# Substitutions at the interface of a nanobody with Killer protein

The surface that this nanobody covers on Killer protein, from Enterobacteriaceae, lies mostly near the start of the target chain. It comprises an N-terminal loop, a short helix bearing hydrophobic and basic side chains, the loop after it, and an aspartate from another helix. All structures and outcomes here are computed predictions, not measurements.

Target sequence: MIMNFRHKGLRDLFLLGKTSGVIPTQVKRLRHRLAVIDAACCLADIDMPGYRLHPLSGDRDGIWAISVSGNWRITFEFVNGDAYILDYEDYH

Starting nanobody: QVQLVESGGGLVQAGGSLRLSCAASGFTSSIKTMAWFRRAPGKEREFVAAILVKSDYTFYTDSVKGRFTISRDHAKNTVSLQMNSLRPEDTAVYYCAALNTLPVMDENVDYWGQGTRVTVSA

Predicted structure:
Amino acid sequence: MIMNFRHKGLRDLFLLGKTSGVIPTQVKRLRHRLAVIDAACCLADIDMPGYRLHPLSGDRDGIWAISVSGNWRITFEFVNGDAYILDYEDYH
Amino acid sequence: QVQLVESGGGLVQAGGSLRLSCAASGFTSSIKTMAWFRRAPGKEREFVAAILVKSDYTFYTDSVKGRFTISRDHAKNTVSLQMNSLRPEDTAVYYCAALNTLPVMDENVDYWGQGTRVTVSA
């Protein structure tokens, strides 16, 4: 279950259905990925084709990432079926 | 059957406070979100505040942020809306809502209360 967000646009999309805080062409992909994360009981449930689920390292140890489009990622912490601090990032 | 019963509505002067309460009964284990909506005269019903049942995460429409506080009593399965610094624009029928899913939108509400009227006089 998704517990909280860092990214306001992602939060507003998931909680309120508002699209103004995200890139319009990514809305459908974001909704589907958020639904998968919310429904997940374990990390394996998030390991979907094309998501490229992977852990981050170094200063970001304990954070997971999935691909959305291009260099854009959803990042989150995942503990006992719950997801925390969801963020939406462009990796350059 | 899930039943939602609101209370605490009434007449109050601008700048005043009211506390709304919503008692939930019946099947509550599937409910993920409790929310308050309101309908002002001549307007569509709009989102006011919500709380996620599992995490107690709260979120608000921009016009009430900092003035309204949603809270739960876990033991009683009640949801409250503390409304401070009330304005005439807050005059509406306030509805308790329960949702099995997200997002919190009128069309996604699974259970509605009967509504309680709040009137804020100048």

Numbering is sequential along each chain and follows no antibody scheme. Target residues are always identified as such, and all others belong to the nanobody. Each variant is made from, and compared with, the baseline, meaning the best design so far.

## CDR1 beside the target's aspartate

K32R replaces a CDR1 lysine that forms a salt bridge with target D38. The substitution is predicted to strengthen binding and enters the baseline. Arginine keeps the bridge and also rests against target M1, although P103 loses contact with target L15. Its longer side chain and broad guanidinium group probably let it engage the aspartate and the N-terminus together.

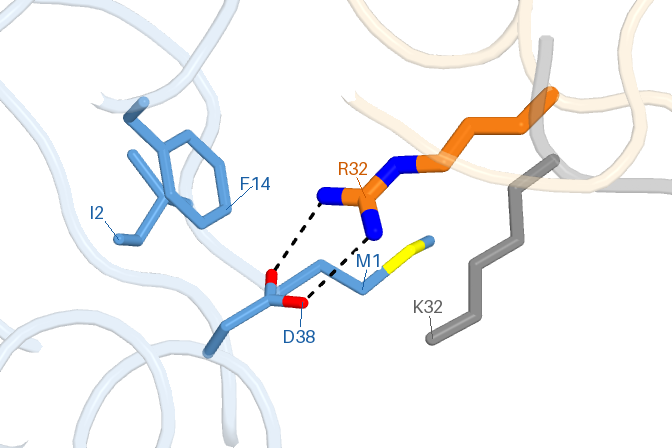
K32R is shown with the old side chain in gray, the new one in orange, and target M1, I2, F14 and D38 in blue. Dashes in these pictures mark polar contacts in a single prediction; the text goes by what most predictions agree on, which may be fewer bonds.

R32H puts histidine in place of the arginine that spans target M1 and D38. Predicted affinity falls, so R32 stays. Histidine only grazes target D38, while L52 loses target L15 and K54 loses target M3 and its salt bridge to target D82. A shorter, mostly neutral side chain is likely a poor partner for the aspartate.

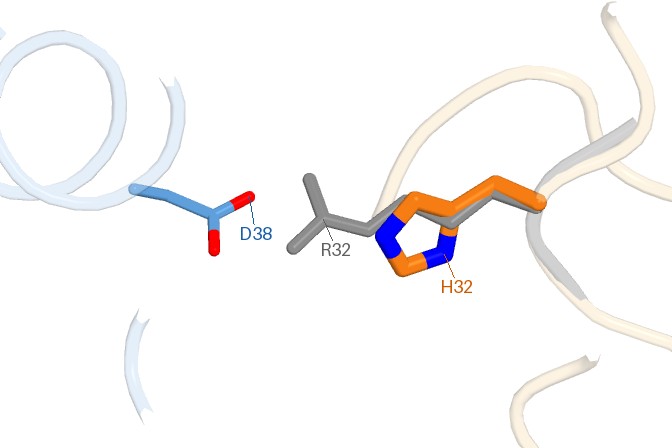
R32H is shown near target D38, with the old binder laid onto the new pose.

## CDR3 at the end of the target helix

P103W exchanges a CDR3 proline, which lies against target L16 and G17, for tryptophan. The variant is predicted to bind far more weakly and is discarded. No reliable bound arrangement emerges, so new contacts cannot be assigned. The indole may be too bulky, or the loop may depend on proline for its shape.

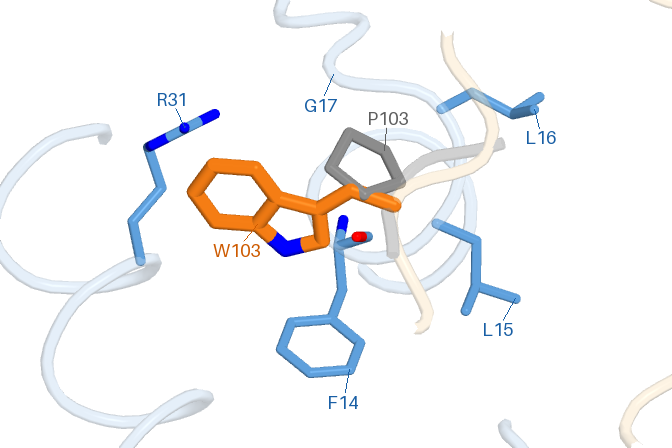
P103W is shown with target F14, L15, L16, G17 and R31.

P103G removes the ring that meets target L16 and G17, leaving no side chain. Predicted affinity drops sharply, and proline is retained. The placement of the nanobody is again uncertain. Excess bulk cannot account for glycine, which suggests that proline supplies backbone restraint, a close fit, or both.

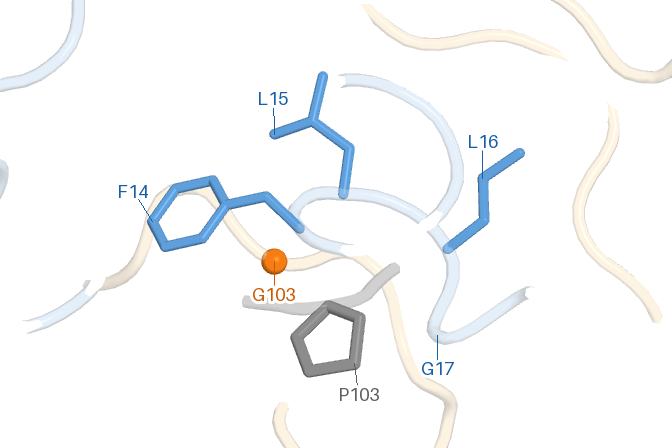
P103G is shown with target F14, L15, L16 and G17.

D106P alters a CDR3 aspartate that has no persistent contact with the target. This variant is predicted to bind more tightly, and the baseline becomes K32R+D106P. The proline makes no lasting contact either, though F59 now reaches target R11. The effect is presumably indirect, perhaps through a stiffer CDR3.

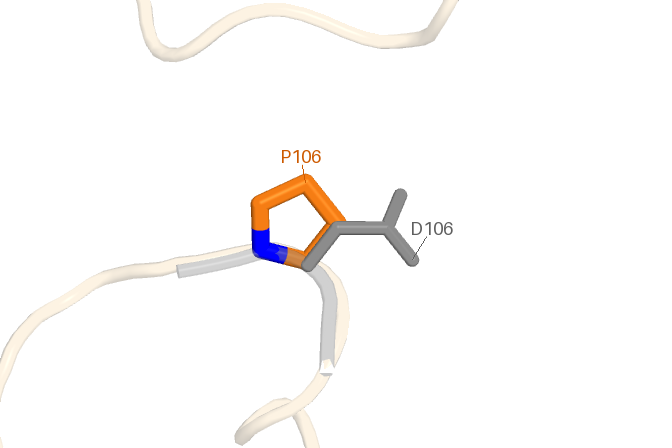
D106P is shown with no target residue close enough to draw.

## CDR2 and CDR3 around the target's paired leucines

Y57F removes the hydroxyl from a CDR2 tyrosine that touches target N4, R11 and L15. The change is predicted to weaken binding greatly, and tyrosine stays. Phenylalanine still meets target R11 and L15 but loses target N4, and F59 parts from target R11. The hydroxyl may provide a polar contact that seats the ring against the N-terminal loop.

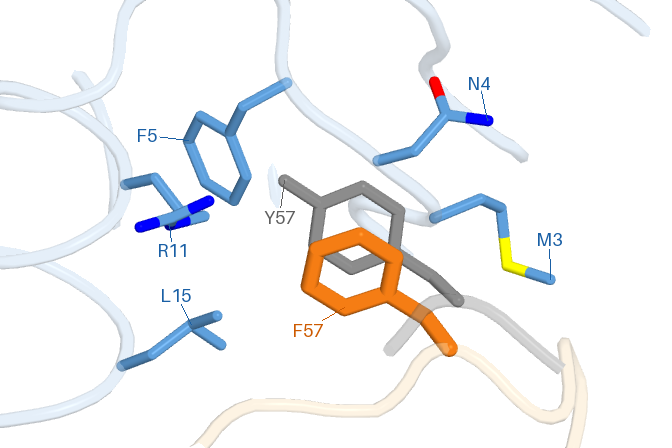
Y57F is shown with target M3, N4, F5, R11 and L15.

M105L changes a CDR3 methionine that only brushes target L16. Predicted affinity is essentially unchanged, and the baseline keeps methionine. Leucine makes the same glancing contact, so neither side chain appears to contribute much.

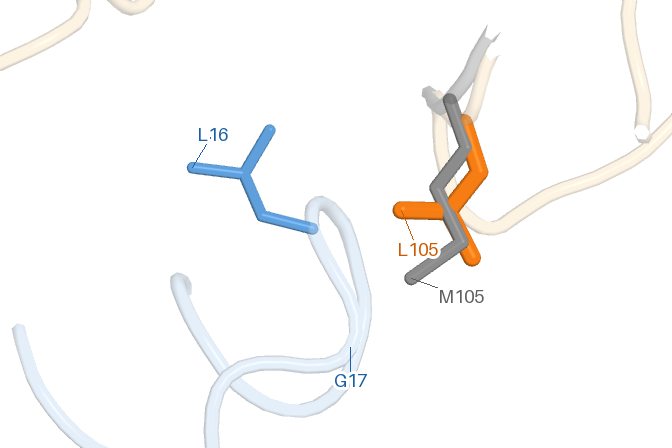
M105L is shown with target L16 and G17.

T58P replaces a CDR2 threonine that makes no consistent target contact. Predicted affinity rises, giving the baseline K32R+T58P+D106P. Proline likewise has no stable partner, and F59 loses its contact with target R11, so these contacts do not explain the gain. One possibility is that proline steadies the backbone between Y57 and F59.

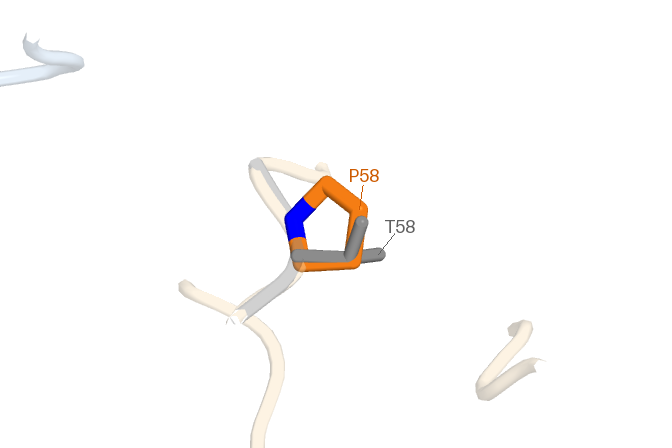
T58P is shown with no target residue within drawing range.

L52D introduces aspartate where a CDR2 leucine leans on target L15. Much weaker binding is predicted, and the substitution is dropped. Aspartate leaves target L15 and only skims target M1. K54 also loses target M3, S55 loses its hydrogen bond to that residue's backbone, and Y57 loses target N4. Burying a charge among hydrophobic side chains is probably costly enough to unsettle the neighbouring CDR2 residues.

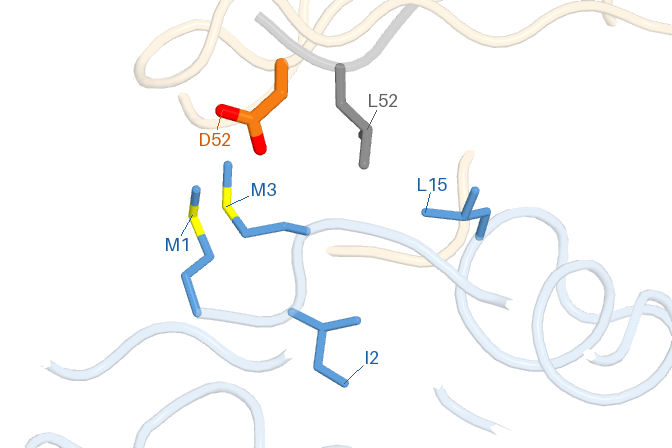
L52D is shown with target M1, I2, M3 and L15.

V104Y enlarges a CDR3 valine whose backbone forms a hydrogen bond with the backbone of target L15. Predicted affinity falls steeply, leaving valine in place. The complex cannot be modelled with confidence. Although tyrosine has the same backbone groups, its large ring may keep the two chains from approaching closely enough to pair.

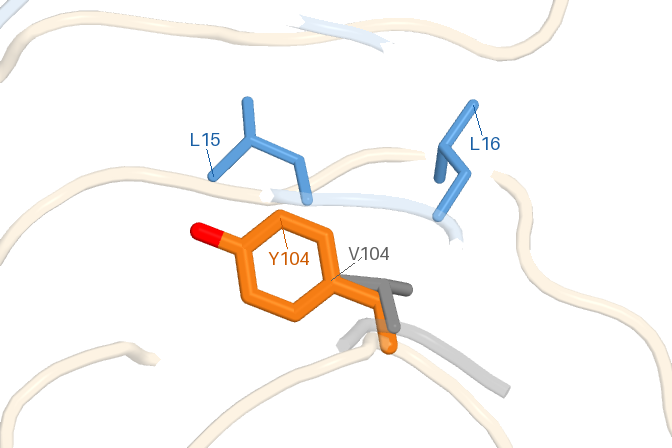
V104Y is shown with target L15 and L16.

Y57G strips away the side chain that, in the current baseline, contacts target N4, F5, R11 and L15. The variant is predicted to bind much more weakly and is set aside. Glycine holds no regular contact, K54 and S55 lose their respective packing and hydrogen bond with target M3, and the salt bridge from D62 to target K8 disappears. K65 instead lies near target K8, a like charge. Together with Y57F, this suggests that both ring and hydroxyl help position the nanobody.

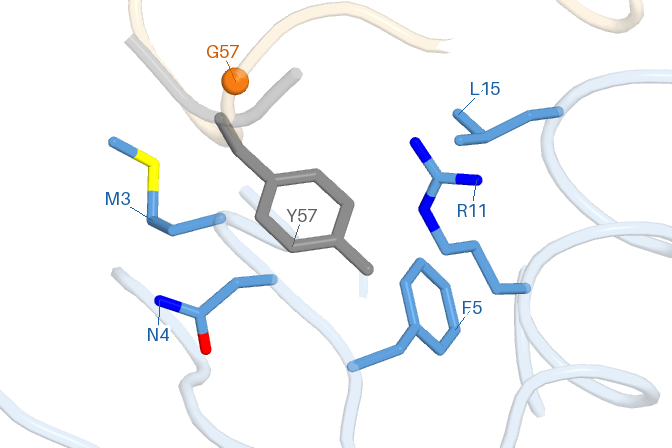
Y57G is shown with target M3, N4, F5, R11 and L15.

M105L recurs on the baseline that now includes T58P, where methionine still lies at the fringe of target L16. Predicted binding stays about level, and the substitution is not adopted. Leucine again makes only slight contact with target L16, consistent with a peripheral position.

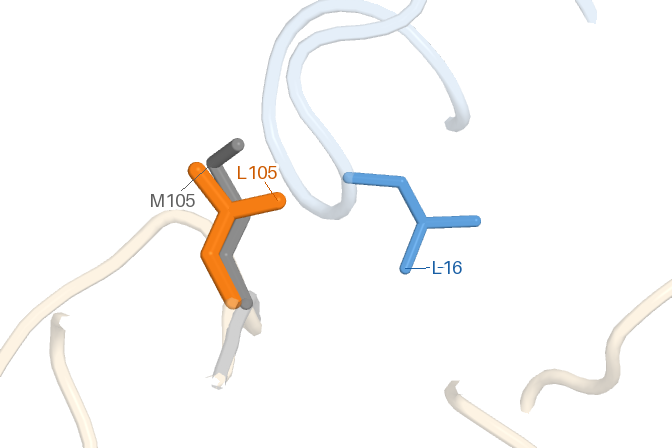
M105L is shown with target L16.

F59W enlarges a CDR2 ring that sits across target L15 and L16. The substitution is predicted to weaken binding markedly, so phenylalanine remains. Tryptophan touches both leucines and adds target R11, but L52 loses target L15. The wider ring may disturb the shared packing around that leucine, at a cost the added contact does not repay.

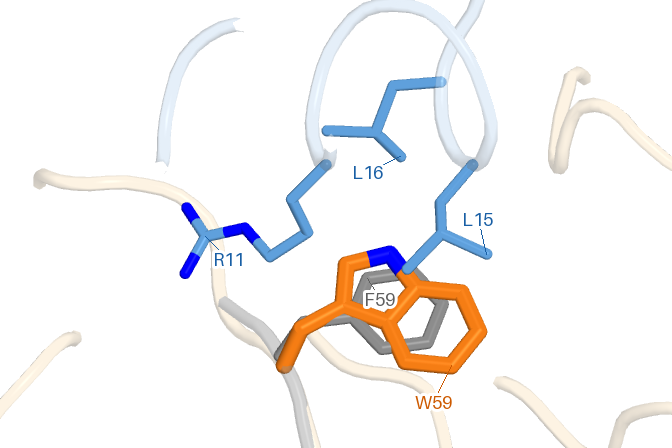
F59W is shown with target R11, L15 and L16.

## The CDRs across the N-terminal loop and helix

R32K restores the starting lysine at a position where arginine now contacts target M1, hydrogen bonds to the backbone of target I2 and pairs with target D38. Predicted affinity falls by a wide margin, and arginine is kept. Lysine finds no steady partner, S55 loses its hydrogen bond to target M3, Y57 loses target F5, and K65 approaches the like-charged target K8. Lysine does bridge to target D38 in the starting design, so its contacts depend on context. Both comparisons favor arginine, probably for its reach and additional hydrogen bond donors.

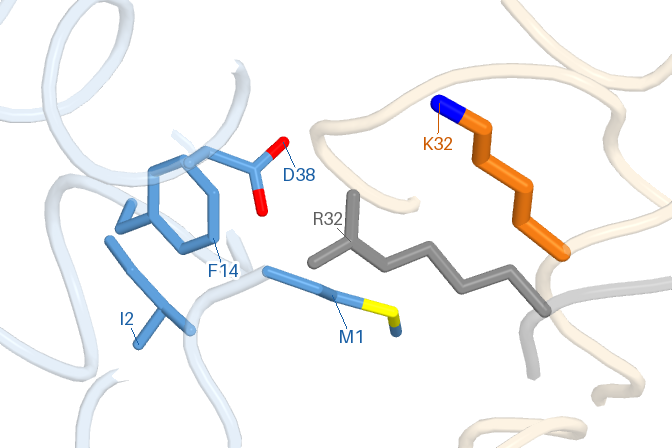
R32K is shown with target M1, I2, F14 and D38.

P103I places a branched hydrophobic residue where proline meets target L16 and G17. Binding is predicted to be far weaker, and the baseline stands. Isoleucine keeps target L16 but loses target G17, while F59 gains target R11. Since tryptophan, glycine and isoleucine all fare poorly, proline's particular geometry seems to matter more than size or hydrophobicity alone.

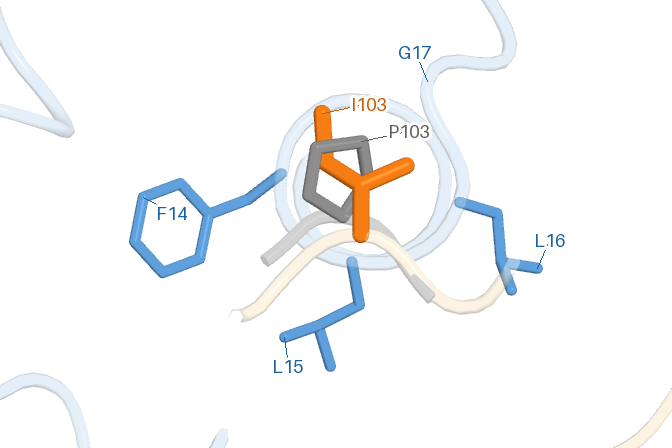
P103I is shown with target F14, L15, L16 and G17.

L52F substitutes an aromatic ring for the leucine that contacts target L15. This variant is predicted to bind far more weakly and is not carried forward. Phenylalanine reaches target M3 as well as target L15, but Y57 loses target F5 and L15. The ring may crowd the tyrosine out of position. Read with L52D, the result points to a site that needs a nonpolar side chain of moderate size.

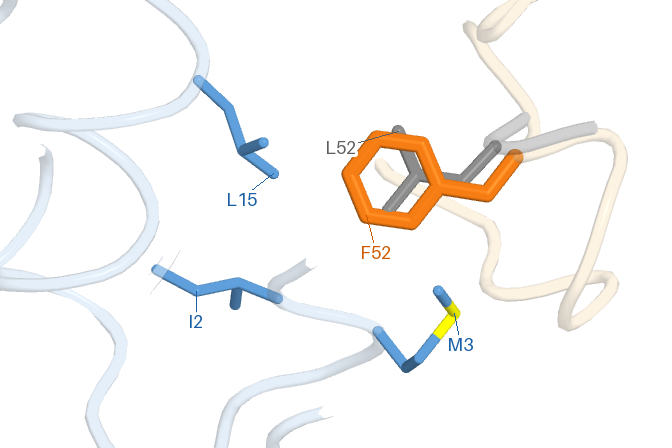
L52F is shown with target I2, M3 and L15.

## The whole interface

The best design overall is K32R+T58P+D106P. It is predicted to bind far more tightly than the starting nanobody, and its interface is modelled with confidence.

Final nanobody: QVQLVESGGGLVQAGGSLRLSCAASGFTSSIRTMAWFRRAPGKEREFVAAILVKSDYPFYTDSVKGRFTISRDHAKNTVSLQMNSLRPEDTAVYYCAALNTLPVMPENVDYWGQGTRVTVSA

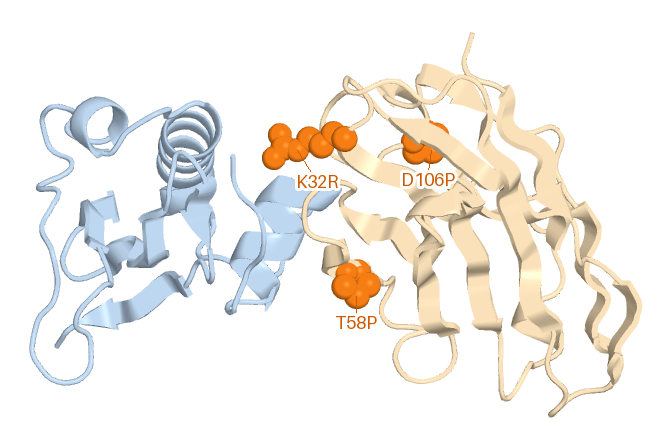
The final complex is shown with the target in pale blue, the nanobody in pale orange, and side chains that differ from the start as orange spheres.

The predictions favor a binder that closely surrounds target L15 and L16 while holding the N-terminal loop. L52, Y57, F59 and L102 gather around target L15, whose backbone pairs with that of V104, and F47, F59 and P103 cover target L16. R32 links target M1, I2 and D38, K54 and S55 engage target M3, and D62 forms a salt bridge with target K8. The roles of F47, K54, S55, D62 and L102 rest on modelled contacts alone, since none is substituted.

Among the side chains compared, the predictions prefer arginine at 32, a medium aliphatic leucine at 52, tyrosine with its hydroxyl at 57, phenylalanine at 59, proline at 103 and a compact valine at 104. They also favor prolines at 58 and 106, which may stabilize the loops from outside the contact surface, whereas methionine and leucine serve about equally at 105. They disfavor a negative charge at 52, shorter side chains at 32 and 57, loss of proline at 103, and larger aromatics at 52, 59 and 104, even where the larger ring adds a contact of its own.